# Substitutions in an antibody Fv against an ArsR-type helix-turn-helix protein

A glutamate near the end of a helix stood out in the target site, since both its charged side chain and its backbone lay within reach of the antibody. The target was an HTH ArsR-type domain-containing protein, and the binder was an antibody Fv. All structures and changes in binding described here were computed, and none was measured.

Target sequence: MSSFDIDKLDDVIHSRLRLGIMTLLADSEAETFNALKEALKATQGNLSIQLRKLEEAGYVSIDKQIVSRKTLTTARLTPEGRKAFDAYLEALYSMVGRKPD

Starting Fv: VH: DVQLQESGPSLVKPSQTLSLTCSVTGDSIEDMLLSWIRKFPGNRLEYMGYVNYKGETFYNPSLKSRISITRDTSKNQYYLDLNSVTTEDTATYYCANAQFDYWGQGTLVTVSA VL: DIVLTQSPATLSVTPGNSVSLSCRASQSIGDYLHWYQQKSHESPRLLIKFASTLESGIPSRFSGSGSGTDFTLSINSVETEDFGMYFCQQVKEQPHTFGGGTKLEIK

Structure prediction before any mutation:
């Protein structure tokens, strides 16, 4: 009964950790690496790889600053990323049959 | 580190198709978005368009009927085709990544009879 | 398309002095503005992203400010390597348009 286009389900977003990153950034626009790591219960290495994939796709912007001789890394949702996330949610809801209320 | 490099002919005749390649080294283009930008004589920059990781494109409306942006992930390359060129298409052509922090060196294309 | 107007077109400065470059957008773009430096025969170099965030590796004498429609790039104590063209770019919506540029030259 449901009809959907699998090609509209964005492969860069359709990953447990990358979907989690996009979801948190859609809510807050920006988060530090450590906040994302703790919220998503990710390893440092895996989170770094997934953020880079999102950056390459143009969905997030990564900023690294040296603060008190330590690196502070912040991820920020781009306008293209917000548009892609909204489209991803629309595709997902089409696949599962309706939007949540 | 990602590196981008444009290549193609430096001289194209009016009414022909301008075809350029952007070669990417240091990473795979499978998940990338790539933009083409050109700089005219007189220092005016024009955003031409992009192709994303799914092969979907955006083309600047000023060029939509003449421009095609494609990619070949097996060669790790992007391509720009601009049809029916005139002398007004003389410019330096650049490829750049999604965040615009990596640019190729640029290639000058002159359109002249 | 969103039009970016840069002023002045040319700015002459003695090394060691500070300057400010203006970029004005035809409609609000929030903070979705990047600044670039481009020297002769080089590709653009990203300096500032999202109006005020300094790109990694860029000297701290560069700073950006503004939001909405009015944006400023500031260079404290201009050095000889800073001379060249400066461009702003909006990244709020497609096409990602550029300003006409400001030439920074030695006085």
């Amino acid at each position: 009964m449901s009809s959907f286009d699998i090609d509209k389900l964005d492969d860069v977003i359709h990953s447990r950790l990358r979907l989690g990153i996009m979801t948190l950034l859609a809510d807050s626009e920006a988060e530090t690496f450590n906040a994302l790591k703790e919220a998503l219960k990710a390893t440092q290495g895996n989170l770094s790889i997934q953020l880079r994939k999102l950056e390459e796709a143009g969905y997030v912007s990564i900023d690294k600053q040296i603060v008190s001789r330590k690196t502070l890394t912040t991820a920020r949702l781009t306008p293209e990323g917000r548009k892609a996330f909204d489209a991803y949610l629309e595709a997902l809801y089409s696949m599962v049959g309706r939007k949540p209320d | 580190d990602v590196q981008l490099q444009e290549s193609g002919p430096s001289l194209v005749k009016p009414s022909q198709t301008l075809s350029l390649t952007c070669s990417v080294t240091g990473d795979s283009i499978e998940d990338m978005l790539l933009s083409w930008i050109r700089k005219f004589p007189g220092n005016r920059l024009e955003y031409m368009g992009y192709v994303n990781y799914k092969g979907e494109t955006f083309y600047n409306p000023s060029l939509k009927s003449r421009i095609s942006i494609t990619r070949d992930t097996s060669k790790n390359q992007y391509y720009l085709d601009l049809n029916s060129v005139t002398t007004e298409d003389t410019a330096t052509y650049y490829c750049a990544n999604a965040q615009f922090d990596y640019w190729g060196q640029g290639t000058l294309v002159t359109v002249s009879a | 398309d969103i039009v970016l107007t840069q002023s002045p077109a040319t700015l002459s400065v003695t090394p060691g002095n500070s300057v400010s470059l203006s970029c004005r957008a035809s409609q609000s773009i929030g903070d979705y503005l990047h600044w670039y430096q481009q020297k002769s025969h080089e590709s653009p170099r990203l300096l500032i992203k999202f109006a005020s965030t300094l790109e990694s590796g860029i000297p701290s004498r560069f700073s950006g400010s503004g939001s909405g429609t009015d944006f400023t790039l500031s260079i404290n104590s201009v050095e000889t390597e800073d001379f060249g063209m400066y461009f702003c770019q909006q990244v709020k919506e497609q096409p990602h348009t550029f300003g006409g540029g400001t030439k920074l030259e030695i006085k």

H: and L: mark heavy- and light-chain residues, numbered sequentially along each chain, and unprefixed residues belong to the target. The glutamate was Glu56, which faced CDR-H1. Each variant was made from, and compared with, the best design up to that point, called the template.

## 1. H:Asn52 to His

H:Asn52 to His, in CDR-H2, was predicted to be advantageous. The asparagine had made no steady contact, whereas histidine hydrogen-bonded to the Ala57 backbone and rested against Tyr59. Its larger, polar ring probably bridged a gap that the amide could not. This variant became the template.

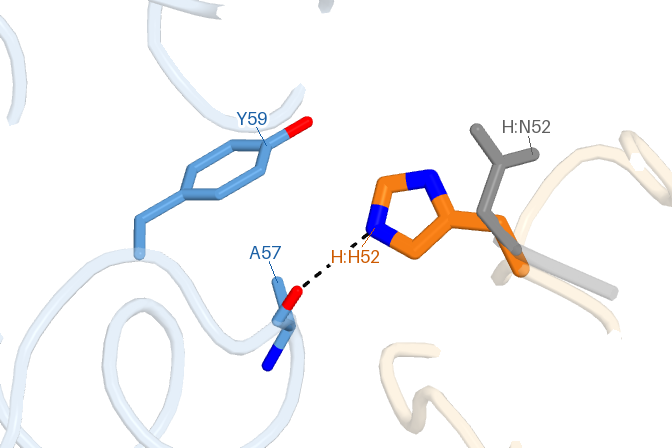
H:Asn52 to His is shown near Ala57 and Tyr59, with the old side chain gray, the new one orange and target residues blue. Here and below, any dashes link polar atoms that lie close in one sampled model; some don't hold up in repeat predictions, and the text doesn't count them.

## 2. H:Gln99 to Lys

In CDR-H3, H:Gln99 to Lys was predicted to be damaging and was discarded. Glutamine had lain against Glu55 and Ser61, hydrogen-bonding to Ser61 and to the backbone of Glu55 and Val60. Lysine exchanged those bonds for a salt bridge with Glu55. An amide can both donate and accept hydrogen bonds, which apparently suited this spot better than a complementary charge.

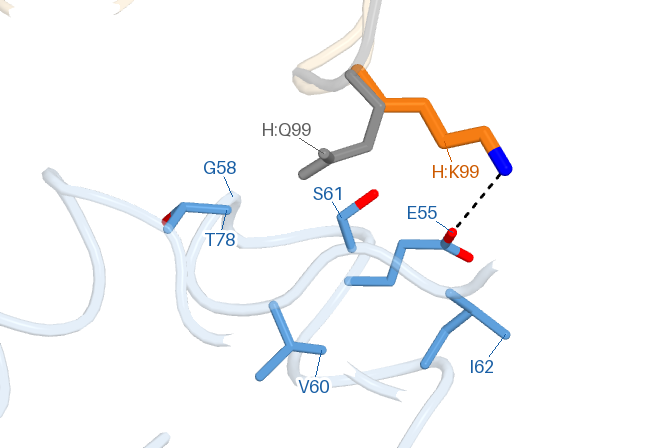
H:Gln99 to Lys is shown with Glu55, Val60, Ser61 and nearby target residues.

## 3. H:Asp31 to Tyr and H:Tyr53 to His

Together, H:Asp31 to Tyr and H:Tyr53 to His were predicted to be advantageous. In CDR-H1, tyrosine gave up the aspartate's salt bridge with Lys53 and backbone bond with Ala57, but packed against Val12 and Lys53 and removed a negative charge beside Glu56. In CDR-H2, histidine kept the Asp10 hydrogen bond and Val12 contact while losing bonds to the Asp11 and Val12 backbone.

Better packing and less repulsion may explain the gain, although neither substitution was tested alone. Both entered the template.

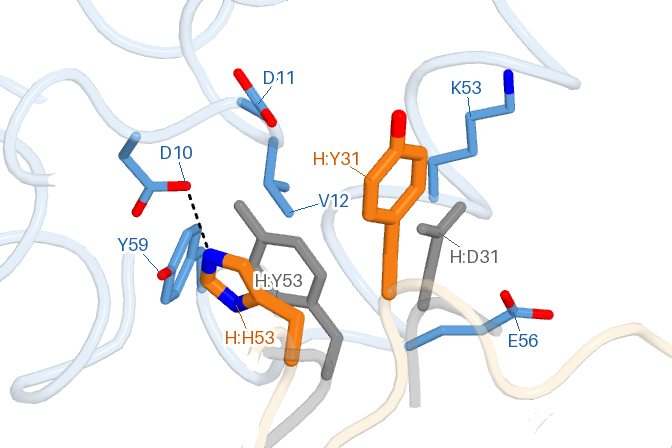
H:Asp31 to Tyr and H:Tyr53 to His are shown among Asp10, Asp11, Val12, Lys53 and Glu56.

## 4. H:His52 to Asn and H:His53 to Ile

Pairing H:His52 to Asn with H:His53 to Ile was predicted to be severely damaging, and the template was retained. Restoring asparagine removed the contacts with Ala57 and Tyr59. Isoleucine touched Val12 and Ala57 but could not hydrogen-bond to Asp10, and the salt bridge between H:Lys54 and Asp11 also disappeared. Variant 1 suggested that the reversion caused part of the loss.

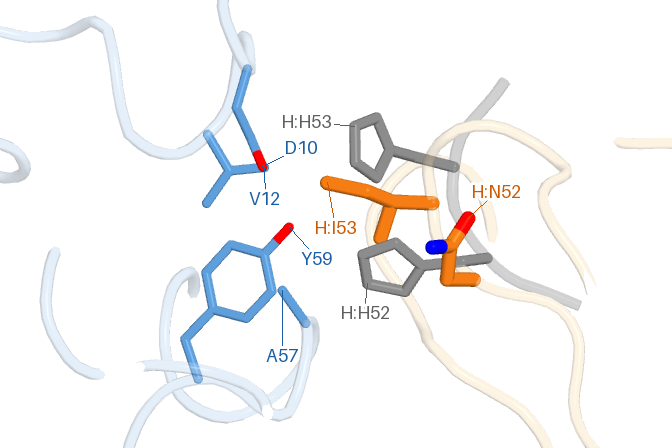
H:His52 to Asn and H:His53 to Ile are shown with Asp10, Val12, Ala57 and Tyr59.

## 5. H:Leu33 to Arg

H:Leu33 to Arg, in CDR-H1, was predicted to be tolerated. The backbone hydrogen bond with Glu56 persisted, and arginine added a salt bridge with Glu80. The cost of desolvating and ordering a long charged side chain may have offset that gain. Leucine was kept.

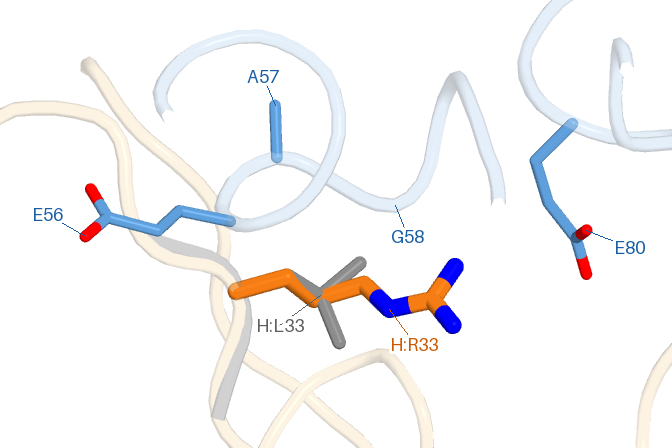
H:Leu33 to Arg is shown with Glu56, Ala57, Gly58 and Glu80.

## 6. H:Asp27 to Glu

Lengthening a CDR-H1 acid, H:Asp27 to Glu, was predicted to be neutral and was not adopted. Glutamate added some packing against Arg52, but both acids formed a salt bridge with it and sat close to Glu56. The balance of attraction and repulsion thus appeared unchanged.

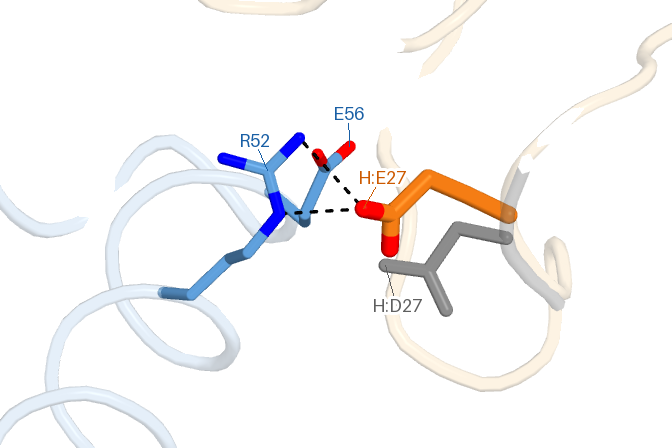
H:Asp27 to Glu is shown beside Arg52 and Glu56.

## 7. H:Gly26 to Pro

Predictions indicated that H:Gly26 to Pro was tolerated. Glycine had only grazed Arg52, and proline made no lasting contact. This edge of CDR-H1 seemed to accept a stiffer backbone without benefiting from it, and glycine stayed.

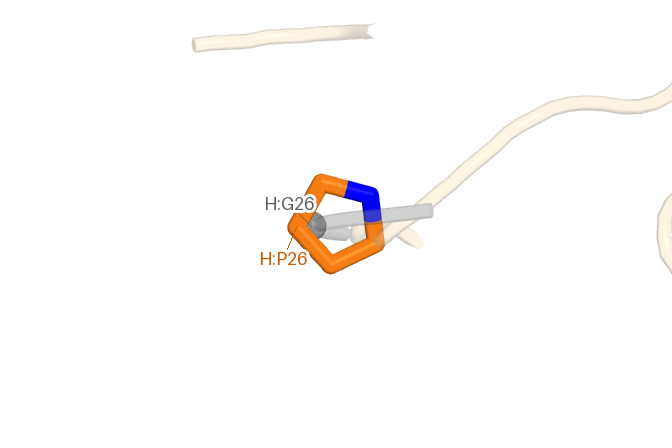
H:Gly26 to Pro is shown, with no target residue close enough to be drawn.

## 8. L:Asp31 to Ile and L:Tyr32 to Asp

The CDR-L1 pair L:Asp31 to Ile and L:Tyr32 to Asp was predicted to be tolerated. Isoleucine replaced the salt bridge to Arg76 with packing, while the new aspartate lost tyrosine's contact with Pro79 and only brushed Arg76.

The pose also shifted. H:Tyr31 gained a hydrogen bond to Asp11 and H:Leu33 reached Gly58 and Glu80, while the H:Asp27 salt bridge and H:His52 hydrogen bond were lost. Gains and losses may have cancelled, and the pair was not carried forward.

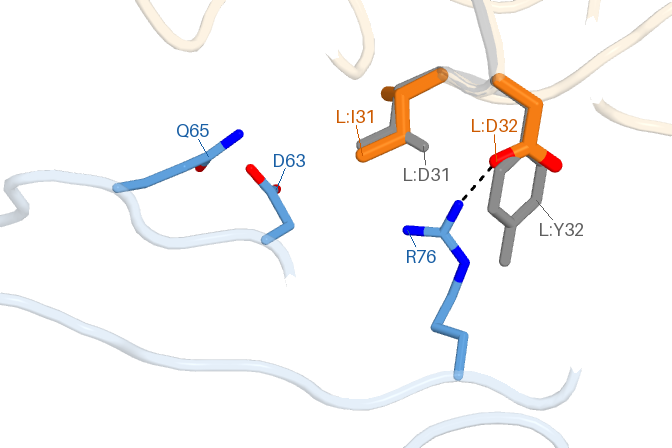
L:Asp31 to Ile and L:Tyr32 to Asp are shown near Asp63, Gln65 and Arg76, with the old binder laid onto the new pose.

## 9. H:His52 to Leu and L:Val91 to His

H:His52 to Leu, combined with L:Val91 to His in CDR-L3, was predicted to be damaging. Leucine could not hydrogen-bond to Ala57 and lost touch with Tyr59. Both residues tried at L:91 made only marginal contact near Pro79. The heavy-chain substitution was therefore the likelier cause, though it was not isolated, and neither was kept.

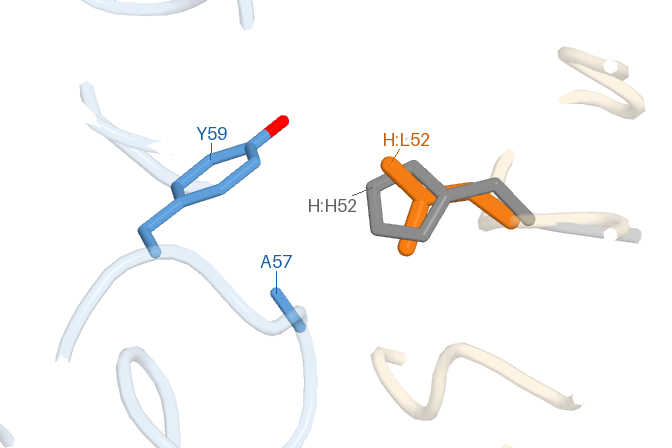
H:His52 to Leu is shown with Ala57 and Tyr59.

## 10. L:Asp31 to Trp and L:Lys49 to Asn

Severe damage was predicted for L:Asp31 to Trp with L:Lys49 to Asn, and both were rejected. Tryptophan lay against Arg76 in place of the salt bridge. The framework lysine had reached the Ile62 backbone and Asp63, whereas the shorter asparagine engaged neither. Because variant 8 had tolerated losing L:Asp31, the missing lysine was a plausible cause, but tryptophan's bulk could also have contributed.

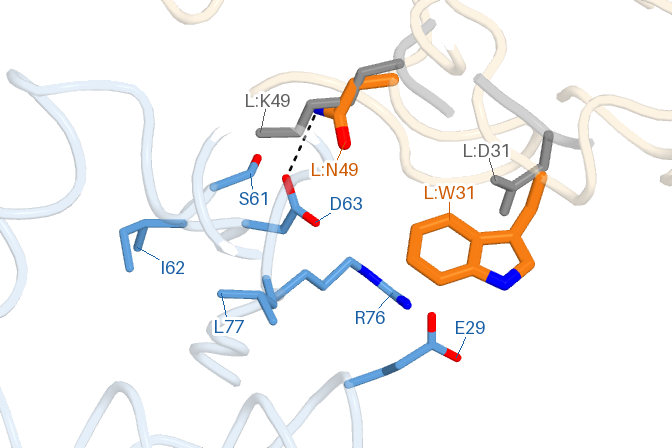
L:Asp31 to Trp and L:Lys49 to Asn are shown with Ile62, Asp63, Arg76 and nearby target residues.

## 11. L:His96 to Ser

L:His96 to Ser, in CDR-L3, was predicted to be damaging. Histidine had hydrogen-bonded to Glu80, which serine was presumably too short to reach. Packing also receded at H:Tyr31 and H:His52. The template kept its histidine.

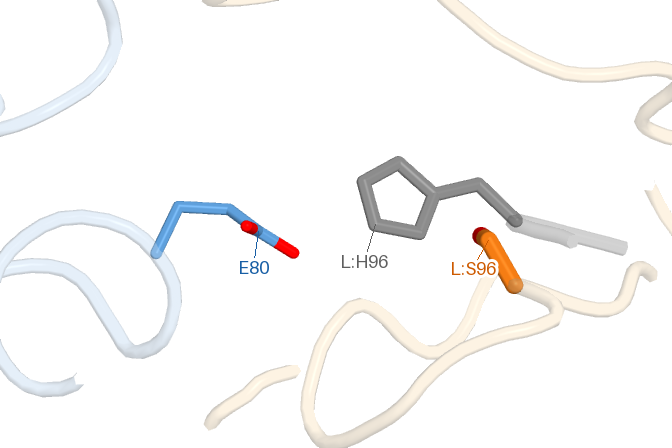
L:His96 to Ser is shown with Glu80.

## 12. H:Leu33 to Phe and L:Asp31 to Glu

The combination of H:Leu33 to Phe and L:Asp31 to Glu was predicted to be damaging and was dropped. Phenylalanine kept the backbone bond with Glu56 and added contact with Ala57, while glutamate preserved the Arg76 salt bridge. These local contacts did not explain the outcome. Elsewhere, H:Asp27, H:Tyr31 and H:Met32 lost interactions with Arg52, Lys53 and Glu56, respectively, suggesting that CDR-H1 was disturbed.

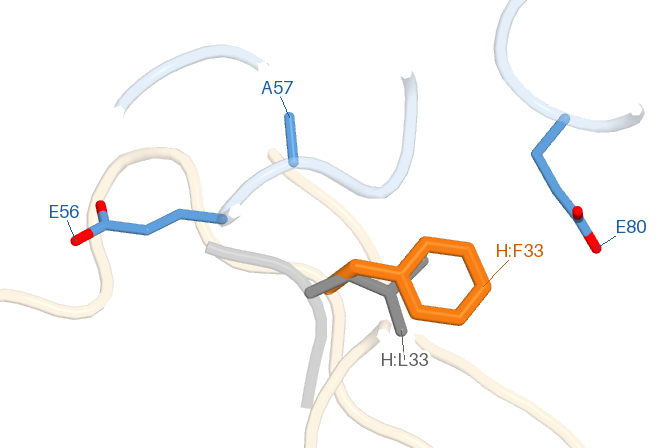
H:Leu33 to Phe is shown with Glu56, Ala57 and Glu80.

## 13. L:Ser56 to Gly

No appreciable change was predicted for L:Ser56 to Gly, in CDR-L2. Serine had only skimmed Lys64, so removing its side chain probably cost little. The template was unchanged.

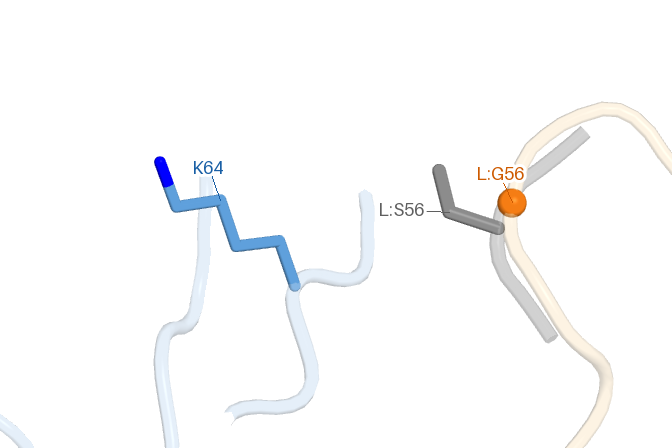
L:Ser56 to Gly is shown near Lys64.

## 14. H:Leu33 to Asp

H:Leu33 to Asp was predicted to be severely damaging and was discarded. Leucine had formed a backbone bond with Glu56, but the variant could not be placed reliably on the target, so its contacts were unknown. A carboxylate near Glu56 and Glu80 would be expected to meet repulsion, consistent with the tolerance of arginine here.

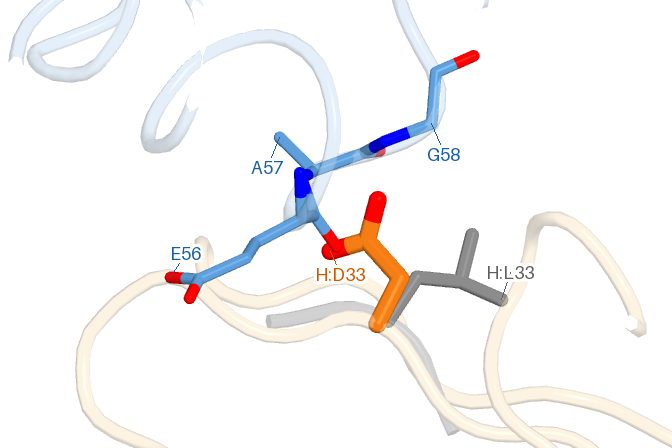
H:Leu33 to Asp is shown near Glu56, Ala57 and Gly58, with the variant laid onto the earlier design's pose.

## 15. H:Met32 to Leu and L:Gly30 to Lys

H:Met32 to Leu with L:Gly30 to Lys was predicted to be advantageous, and both were adopted. Leucine made less contact with Glu56 than methionine had. In CDR-L1, where glycine had not engaged the target, lysine formed a salt bridge with Glu29 despite lying near Arg76.

CDR-H1 contacts also changed. H:Ser28 met Arg52 and hydrogen-bonded to Glu56, H:Glu30 paired with Lys53, and H:Asp27 lost both its attraction to Arg52 and its proximity to Glu56. The new lysine, the altered loop or both could account for the gain.

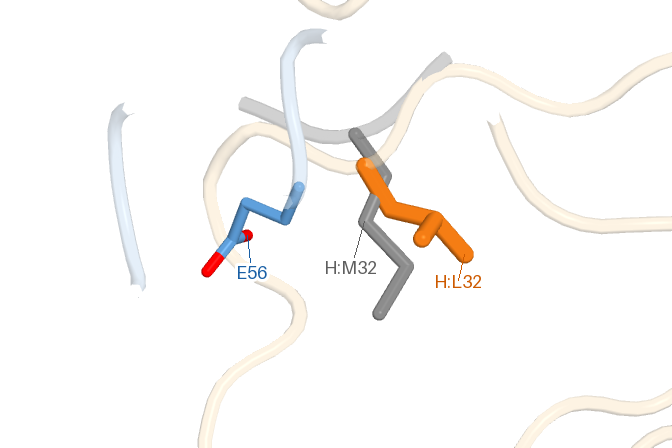
H:Met32 to Leu is shown beside Glu56.

## The resulting design

Variant 15 was the best design overall, with a confidently modelled interface and predicted binding far better than at the start. It carried H:Asp31 to Tyr, H:Met32 to Leu, H:Asn52 to His, H:Tyr53 to His and L:Gly30 to Lys.

Final Fv: VH: DVQLQESGPSLVKPSQTLSLTCSVTGDSIEYLLLSWIRKFPGNRLEYMGYVHHKGETFYNPSLKSRISITRDTSKNQYYLDLNSVTTEDTATYYCANAQFDYWGQGTLVTVSA VL: DIVLTQSPATLSVTPGNSVSLSCRASQSIKDYLHWYQQKSHESPRLLIKFASTLESGIPSRFSGSGSGTDFTLSINSVETEDFGMYFCQQVKEQPHTFGGGTKLEIK

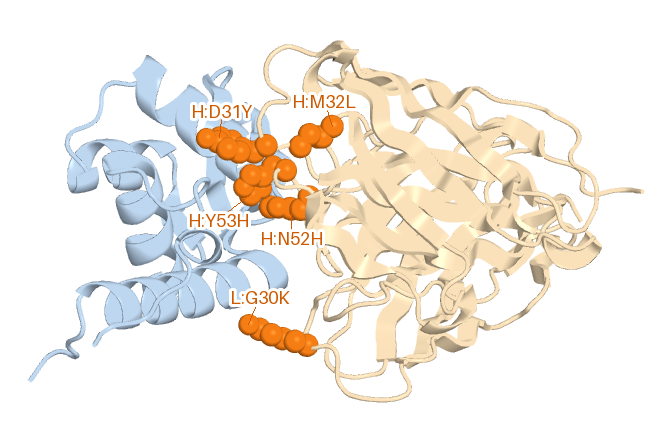
The whole final complex is shown with the target pale blue, the binder pale orange and side chains that differ from the start as orange spheres.

## What the predictions favored

The modelled interface centred on CDR-H1 backbone bonds to Glu56 and Ala57, with the H:Tyr31 ring against Val12 and Lys53. The predictions favored an amide at H:99 for the Val60 backbone and a donor long enough to reach Glu80 at L:96. They also favored histidine at H:52, although its contacts did not persist in the final model. Support for H:His53, H:Leu32, L:Lys30 near Glu29 and L:Lys49 near Asp63 came only from paired substitutions.

The clearest choices to avoid were aspartate at H:33, lysine at H:99 and serine at L:96. Leucine or arginine suited H:33, and the substitutions tried at H:26, H:27 and L:56 made little difference. An added salt bridge did not by itself ensure better predicted binding, particularly when it displaced hydrogen bonds to the target's backbone.